The target was a DUF1033 family protein from unclassified Sporosarcina.

Target sequence: MYEVVYMKADFEPWWMFEEWREYSVTSKTFTDSQSMQEHLQQLIEEMLPQFDYYEHRKGCFHAFWSDSEKHYCEGCEGDSQIYHGIIVLFNDRPNLS

Starting nanobody (VHH), numbered sequentially along the chain: QVQLQESGGGLVQAGGSLRLSCAASGSTSGIRIMGWYRQAPGKEREFVATISRRRRTAYADSVKGRFTISRDNAKNTVYLQMNSLKPEDTAVYYCAVDTRGGYSYYDDFDYWGQGTQVTVSS

In silico complex, binder last:
């Protein structure tokens, strides 16, 4: 079972902090890799023009951000950068390549 | 431009506890993620724990339930409380910080401390 999760947080998706699912905005599941890859590619293509920066890691973590999107972090010393992340899971674990 | 100073290592008997500290100095305003890694003789350096500015945490499976990471953002200091220590926990423990660029399982942090030795005897 594949899952593509779109999340929004003040950390990149590859940190996988406990309770990271609290930051999930949408998710979609797939039984086959091809359908998952087509959805992932479409999502990436939609997001690329919306943000200034993009980075991906290990085949399953994608982060999009712009310097202008920050939120004040009480208890931190300044603003926190906001990241739009995509995580690809296989059987509830990162789909590492 | 970030300097890290670990302290709190030492020799302890199995079942005992230690508390490691790591203070960051220099250009600290950009610090986002802080963490601990360890390396035993003849082994690769391994992830132990990380903590975000909002104190979200992640732990290696081998230390869950025994180790607790915490941080003081005002002091730019990260701590590792190590309880129920085992001889397998014997290693040099390294503090690490990320200012930009992100964490990876392959130790891709921007700045690292010199390390502090933890030795757990039976």
């Amino acid at each position: 079972m594949y899952e593509v999760v779109y999340m929004k947080a003040d950390f990149e998706p590859w940190w996988m902090f406990e309770e990271w699912r609290e930051y999930s905005v949408t998710s979609k599941t797939f039984t086959d890799s091809q359908s998952m890859q087509e959805h992932l590619q479409q999502l990436i293509e939609e997001m690329l023009p919306q943000f200034d920066y993009y980075e991906h890691r290990k085949g399953c973590f994608h982060a999009f951000w712009s310097d202008s999107e920050k939120h004040y972090c009480e208890g931190c010393e300044g603003d926190s950068q906001i990241y739009h992340g995509i995580i690809v899971l296989f059987n509830d674990r990162p789909n590492l390549s | 431009q970030v300097q890290l100073q670990e302290s709190g290592g030492g020799l302890v008997q199995a079942g005992g506890s230690l508390r490691l500290s790591c203070a960051a100095s220099g250009s600290t305003s950009g610090i986002r993620i802080m963490g601990w890694y360890r390396q035993a003789p003849g082994k690769e350096r391994e992830f132990v724990a990380t903590i975000s500015r909002r104190r979200r945490t992640a732990y290696a499976d081998s230390v869950k339930g025994r180790f607790t990471i915490s941080r003081d953002n005002a002091k730019n200091t990260v701590y590792l409380q190590m309880n129920s220590l085992k001889p397998e926990d014997t290693a040099v423990y390294y503090c690490a910080v990320d200012t930009r660029g992100g964490y990876s399982y392959y130790d891709d942090f921007d700045y690292w401390g010199q390390g502090t030795q933890v030795t757990v005897s039976s």

All structures and binding effects described here were computed, and none has been tested by experiment.

Round 1 combined I33F in CDR1 with Y106I in CDR3, and it ranked worse than the starting design. I33 had rested against the target's W15 and F17, and Y106 against its K58. The variant could not be placed reliably on the target. A bulkier residue at 33 may have crowded the two aromatic rings, but either swap could have been responsible.

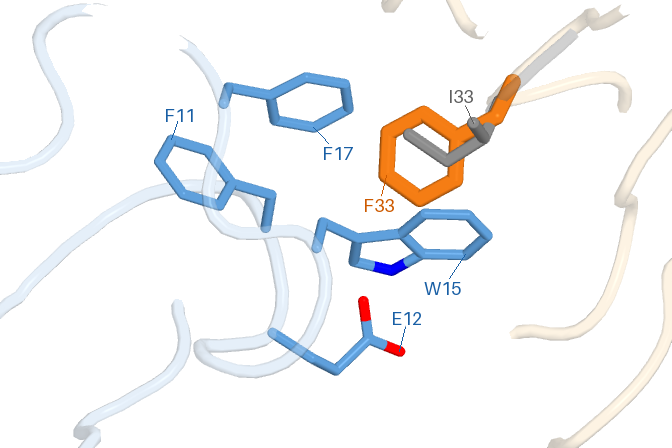
The I33F swap near target F11, E12, W15 and F17, with the old side chain gray, the new one orange and target residues blue. Dashes in these pictures mark polar contacts in a single prediction; only those that persist from model to model count as bonds in the text.

In round 2, I51P in CDR2 and Y103F in CDR3 gave a large predicted loss. I51 had only grazed the target's F17, while Y103 had hydrogen-bonded to the backbone of target R57. No dependable binding mode emerged. Proline removes a backbone NH and restricts the chain, so it may have distorted the base of CDR2.

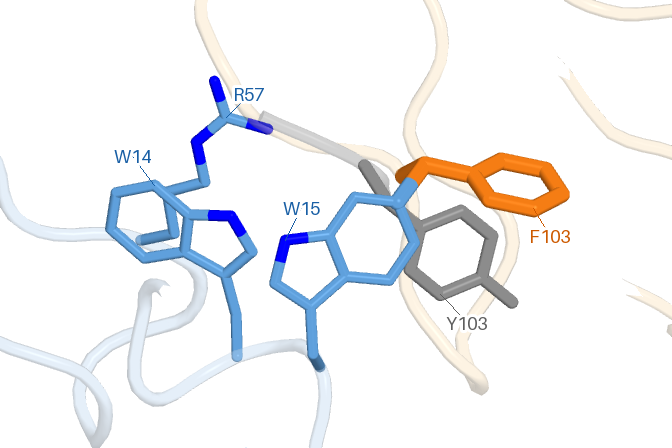
Y103F, shown with target W14, W15 and R57.

Round 3 paired S52L and R54Y in CDR2, and predicted binding was weaker. S52 had lain against target F17, and R54 had formed a salt bridge with target D10 while touching C73. The swaps added bulk at 52 and removed a charge at 54, but the modeled complex was too uncertain to show which mattered.

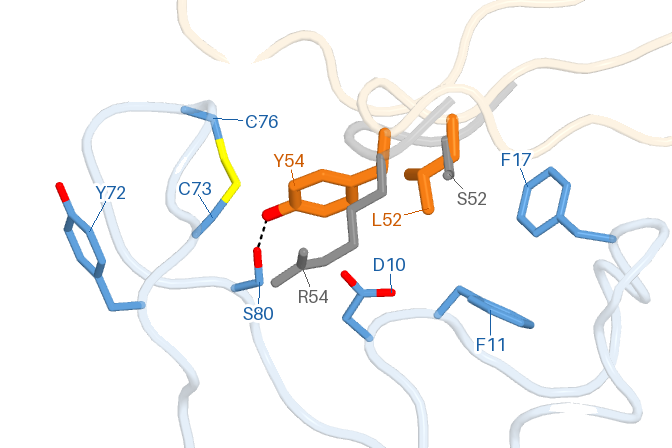
R54Y and S52L, with target D10, F11, F17, C73 and their neighbors.

Round 4 tried Y103F alone, which ranked about level with the starting design and was not kept. The hydrogen bond to the backbone of target R57 disappeared, and F103 found no consistent partner. That bond therefore seemed dispensable, which pointed to I51P as the likelier cause of the loss in round 2.

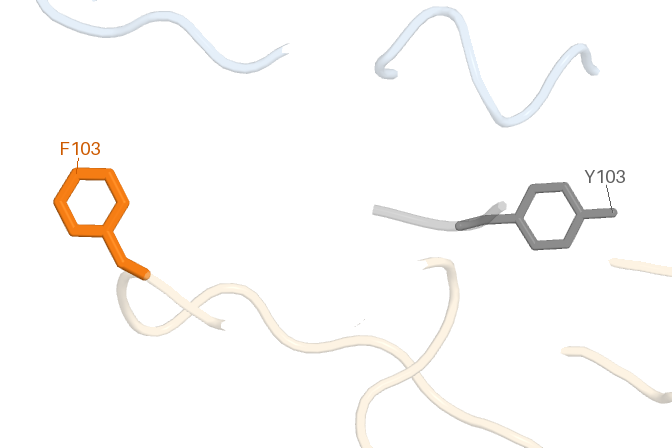
Y103F, with the old binder laid onto the new pose and no target residue close enough to draw.

T57P in CDR2, the swap in round 5, ranked better and became the working design. Proline kept threonine's backbone-to-backbone hydrogen bond with target E18 and also packed against that residue. The binder shifted on the target: its R56 gained a salt bridge with target E22 but left F11, and its D98 moved off target W15. The ring may have steadied CDR2 in a useful shape, although the shift made the cause hard to isolate.

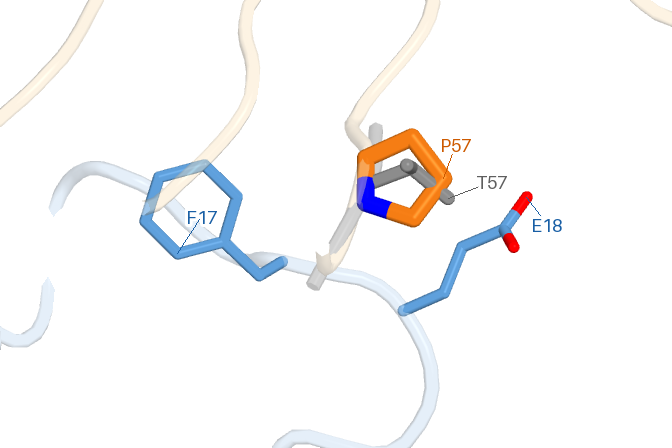
T57P beside target F17 and E18.

Round 6 introduced S52I, and the result was a far poorer predicted binder. Serine had fitted against target F17, whereas the isoleucine variant had no convincing placement. Together with the leucine in round 3, this suggested that a bulky hydrophobic side chain did not suit position 52, even next to an aromatic ring.

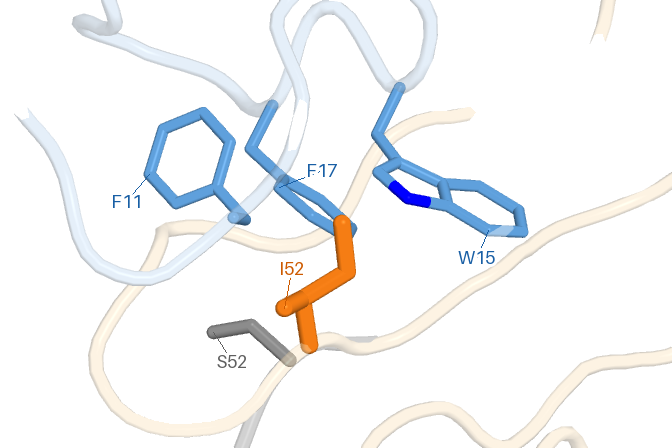
S52I laid onto the earlier design's pose, with target F11, W15 and F17.

With I33R in round 7, predicted binding fell sharply. Isoleucine had offered a compact, nonpolar surface to the target's W15 and F17, and with arginine the complex could not be modeled with confidence. Arginine can stack on aromatic rings, but here its length and charge were probably hard to accommodate.

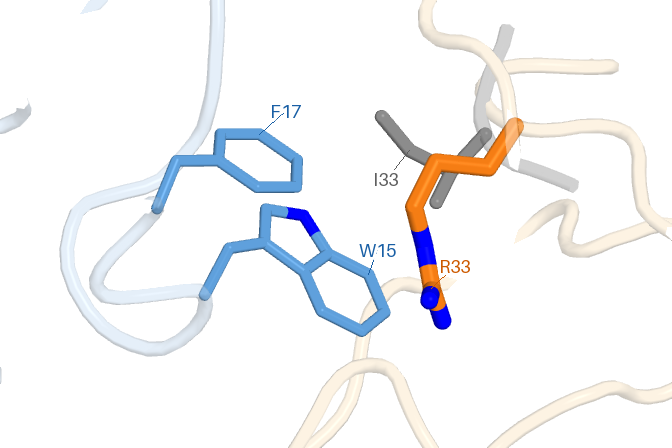
I33R beside target W15 and F17.

Round 8 made the CDR3 swap G102I, with no clear predicted change, and the working design stayed as it was. Glycine had merely brushed the target's E12, W65 and Y83, and isoleucine made no lasting contact. The added hydrophobic surface apparently had nothing to settle against.

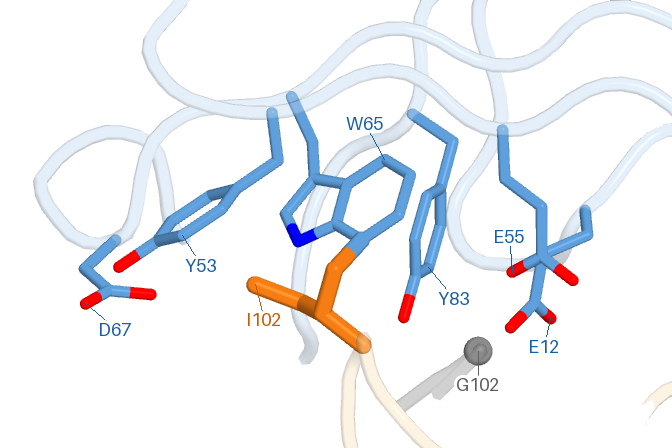
G102I, with target E12, Y53, E55, W65, D67 and Y83.

Round 9 brought together T50Y and A58L in CDR2 and G101F in CDR3, a set that ranked far worse. T50 had packed against target W15 and A58 against target F17, while G101 had lightly touched target Y83. No reliable complex was found. All three swaps enlarged small residues, so crowding was plausible, but it could not be assigned to any one of them.

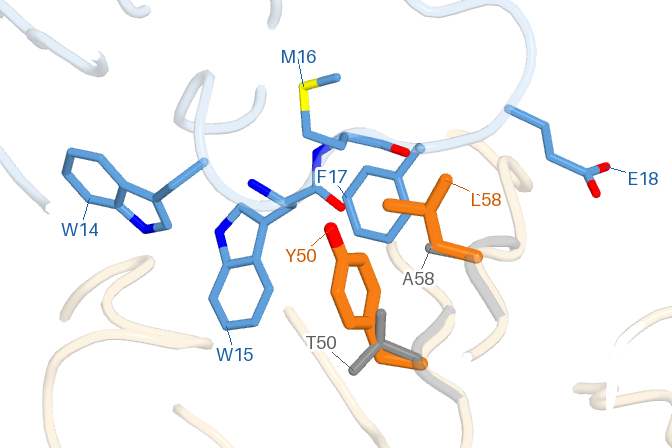
A58L and T50Y laid onto the earlier design's pose, with target W14, W15, M16, F17 and E18.

In round 10, R54Y with the CDR3 swap S104W was expected to hurt binding badly. R54 had contacted the target's D10 and C73, forming a salt bridge with the former, and S104 had skimmed its E55 and R57. The variant's position on the target was unresolved. Tyrosine at 54 had now featured in two losses, though never on its own.

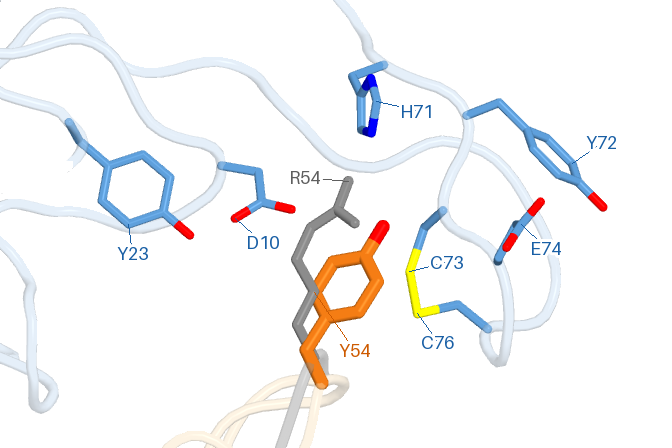
R54Y among target D10, Y23, C73, C76 and nearby residues.

Round 11 tested R56I, A58V and Y103V, and the predicted result was a loss. R56 had packed against the target's F17 and Y23, hydrogen-bonded to Y23 and formed salt bridges with E19 and E22. Isoleucine managed only packing, against F17 and E18. V58 still touched target F17, V103 had no stable contact where tyrosine had made only faint ones, and the binder's D98 regained target W15. Losing arginine's polar interactions was the most plausible explanation, though the swaps were not separated.

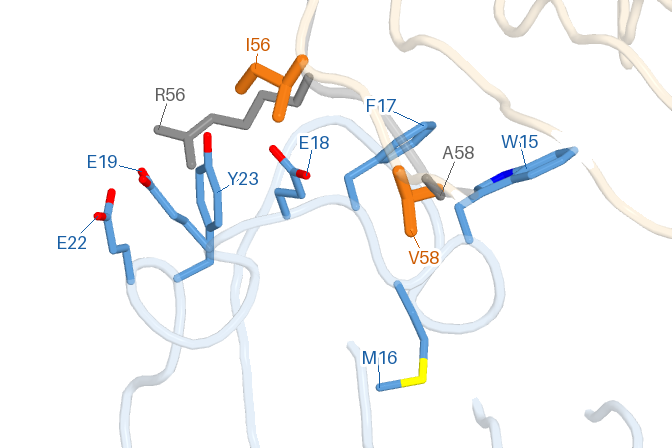
R56I and A58V, with target W15, F17, E18, E19, E22, Y23 and M16.

S52D followed in round 12 and gave a predicted gain, so it joined T57P in the working design. Aspartate lay against target F17 just as serine had. The visible change was at the binder's R56, which exchanged its salt bridge with target E22 for one with D10 and packed against F11 again. A short, negatively charged side chain may have helped orient that arginine, something leucine and isoleucine could not do electrostatically.

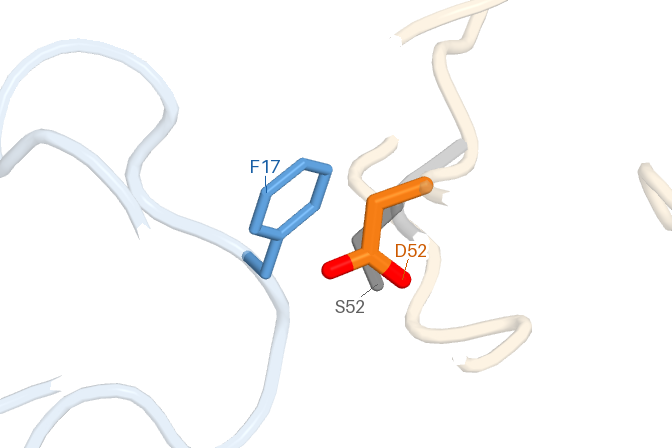
S52D beside target F17.

Round 13 combined R56K, S104I and Y105R, and predicted binding was much weaker. R56 had linked the target's D10, F11, F17 and Y23. S104 had hydrogen-bonded to the backbone of target R57, which Y105 had barely reached. The variant gave no trustworthy pose. Lysine keeps the charge but lacks arginine's flat, multiply hydrogen-bonding tip, which may have mattered, although the CDR3 swaps could also have contributed.

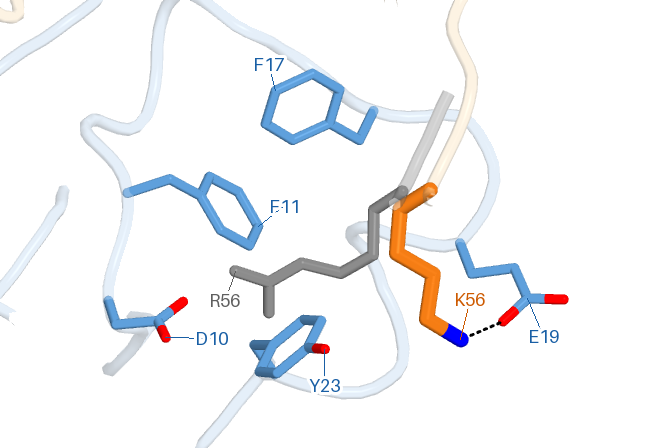
R56K, with target D10, F11, F17, E19 and Y23.

Round 14 made I33V and F109M, producing a better predicted binder, and both were carried forward. V33 retained the packing against target W15 and F17, and M109 in CDR3 took over phenylalanine's contact with W15. The partners were unchanged, so the contacts alone did not explain the gain. A smaller residue at 33 or a more flexible one at 109 may have fitted the tryptophan more comfortably.

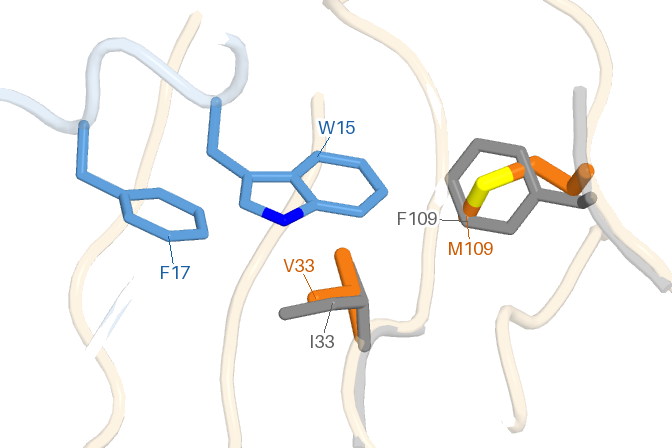
I33V and F109M around target W15 and F17.

A58N and Y105R, tried in round 15, ranked worse. Alanine had touched only target F17, whereas asparagine also packed against M16 and hydrogen-bonded to the backbone of W15. R105 just reached target R57, where tyrosine had made no steady contact. The added contacts did not account for the loss. Burying a polar amide or bringing two positive charges together may have outweighed them.

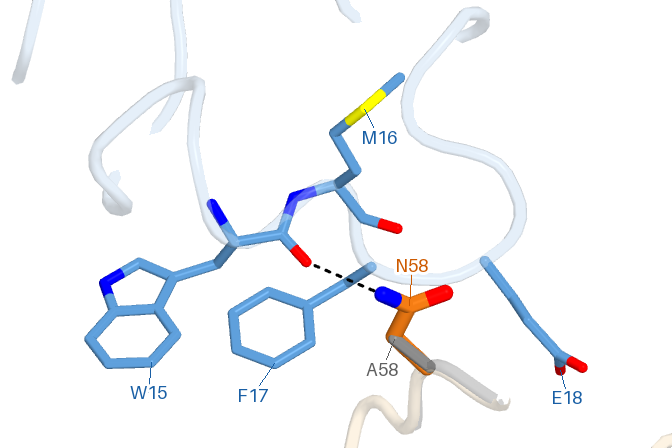
A58N beside target W15, M16, F17 and E18.

Round 16 restored serine with D52S, and the predicted loss was large. Both side chains packed against target F17, so direct contacts did not explain the difference. Because this swap was made alone, it reinforced round 12 in favoring aspartate, perhaps for an indirect role in organizing the arginine-rich CDR2.

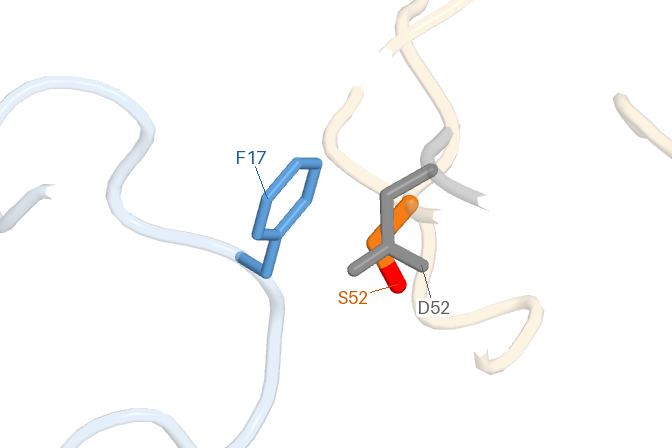
D52S beside target F17.

In round 17, R54V, R100S and Y105P together strengthened predicted binding, and all entered the working design. Position 54 gave up its salt bridge with target D10 and its contact with C73, packing instead against G75. Positions 100 and 105 in CDR3 had no steady target contact before or after. The salt bridge was evidently not essential in this combination. The benefit could have come from valine's compact fit, a change in CDR3 shape or the reduced positive charge.

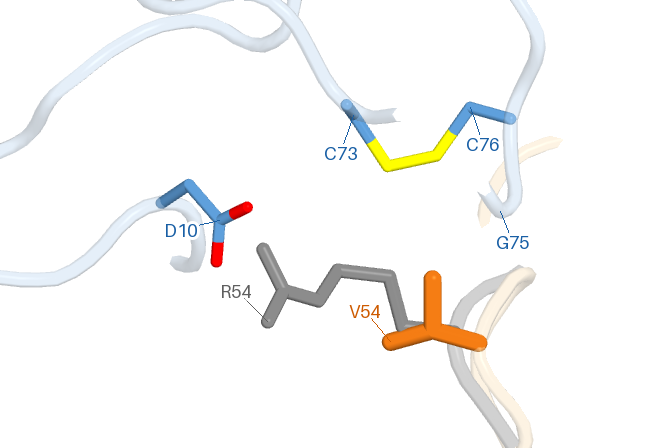
R54V, with target D10, C73, G75 and C76.

Round 18 reversed two earlier swaps with P57T and M109F, and the variant was a poorer predicted binder. T57 kept the backbone hydrogen bond with target E18 but lost the packing, while F109 still met target W15. Elsewhere, the binder's P105 gained contacts with target W14 and W15, and its Y106 with target F61, but V33 lost target F17. Those new CDR3 contacts apparently did not compensate.

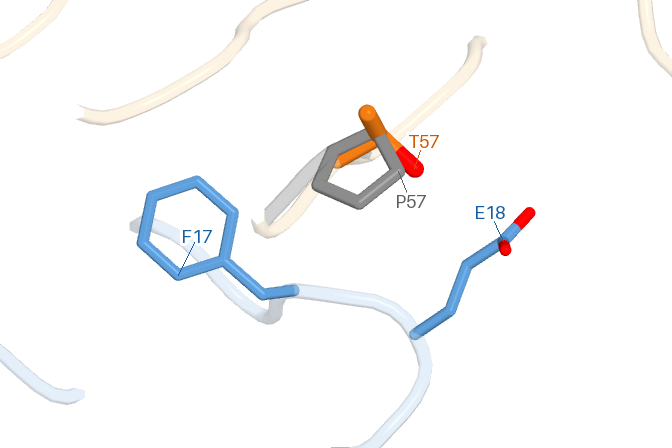
P57T, shown with target F17 and E18.

Round 19 tested P57T alone, and predicted binding was essentially unchanged, so the working design kept proline. Again the backbone hydrogen bond with target E18 survived and the packing was lost. Proline thus seemed to matter less than it had in round 5. The loss in round 18 more likely came from M109F, alone or in combination with P57T.

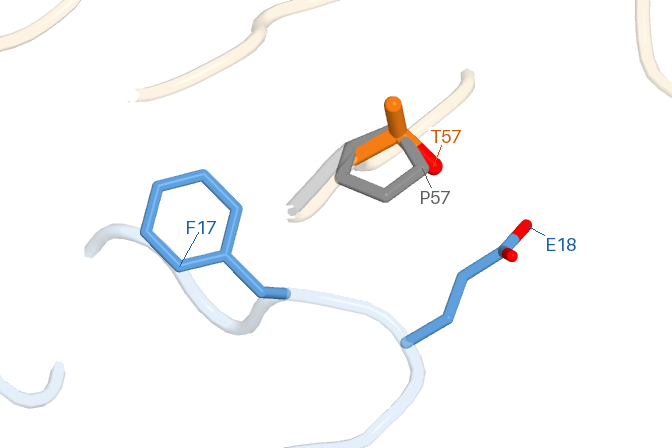
P57T next to target F17 and E18.

The best design overall was the one from round 17, carrying I33V, S52D, R54V, T57P, R100S, Y105P and F109M. It ranked far better than the starting design, and its interface was predicted with confidence.

Final sequence: QVQLQESGGGLVQAGGSLRLSCAASGSTSGIRVMGWYRQAPGKEREFVATIDRVRRPAYADSVKGRFTISRDNAKNTVYLQMNSLKPEDTAVYYCAVDTSGGYSPYDDMDYWGQGTQVTVSS

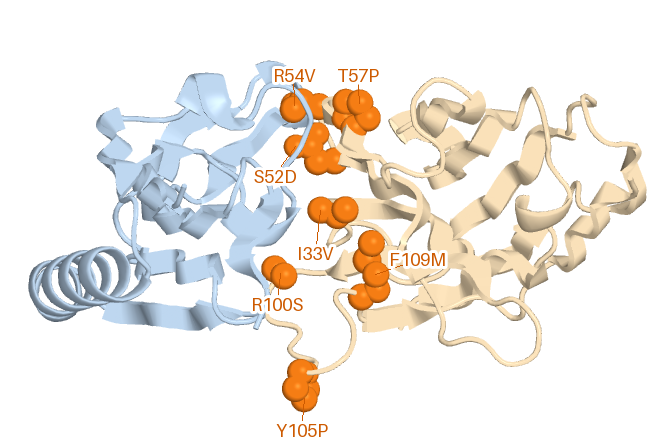
The whole final complex, with the target pale blue, the binder pale orange and side chains that differ from the start as orange spheres.

On this target, the predictions favored a close fit around the aromatic residues W15 and F17. The binder's V33 touched both, while T50, D98, D108 and M109 met W15, and D52, R56 and A58 met F17. The preferred choices were a compact aliphatic residue at 33, aspartate at 52 and probably methionine at 109, with 50 and 58 left small. Arginine at 56 suited the mixed acidic and aromatic surface of target D10, F11 and Y23. Position 57 supplied a backbone hydrogen bond to target E18 with either proline or threonine, and valine at 54 fitted against target G75. Around this core, the binder's R32, D61 and D108 formed salt bridges with target E12, R93 and the R57/K58 pair, respectively, though none of these was tested by a swap.

The predictions argued most clearly against arginine at 33 and isoleucine or serine at 52. Evidence from combined swaps also discouraged replacing R56, placing proline at 51, or adding bulk at 33, 50, 54 and 58. Single hydrophobic swaps at 102 and 103 brought no predicted benefit.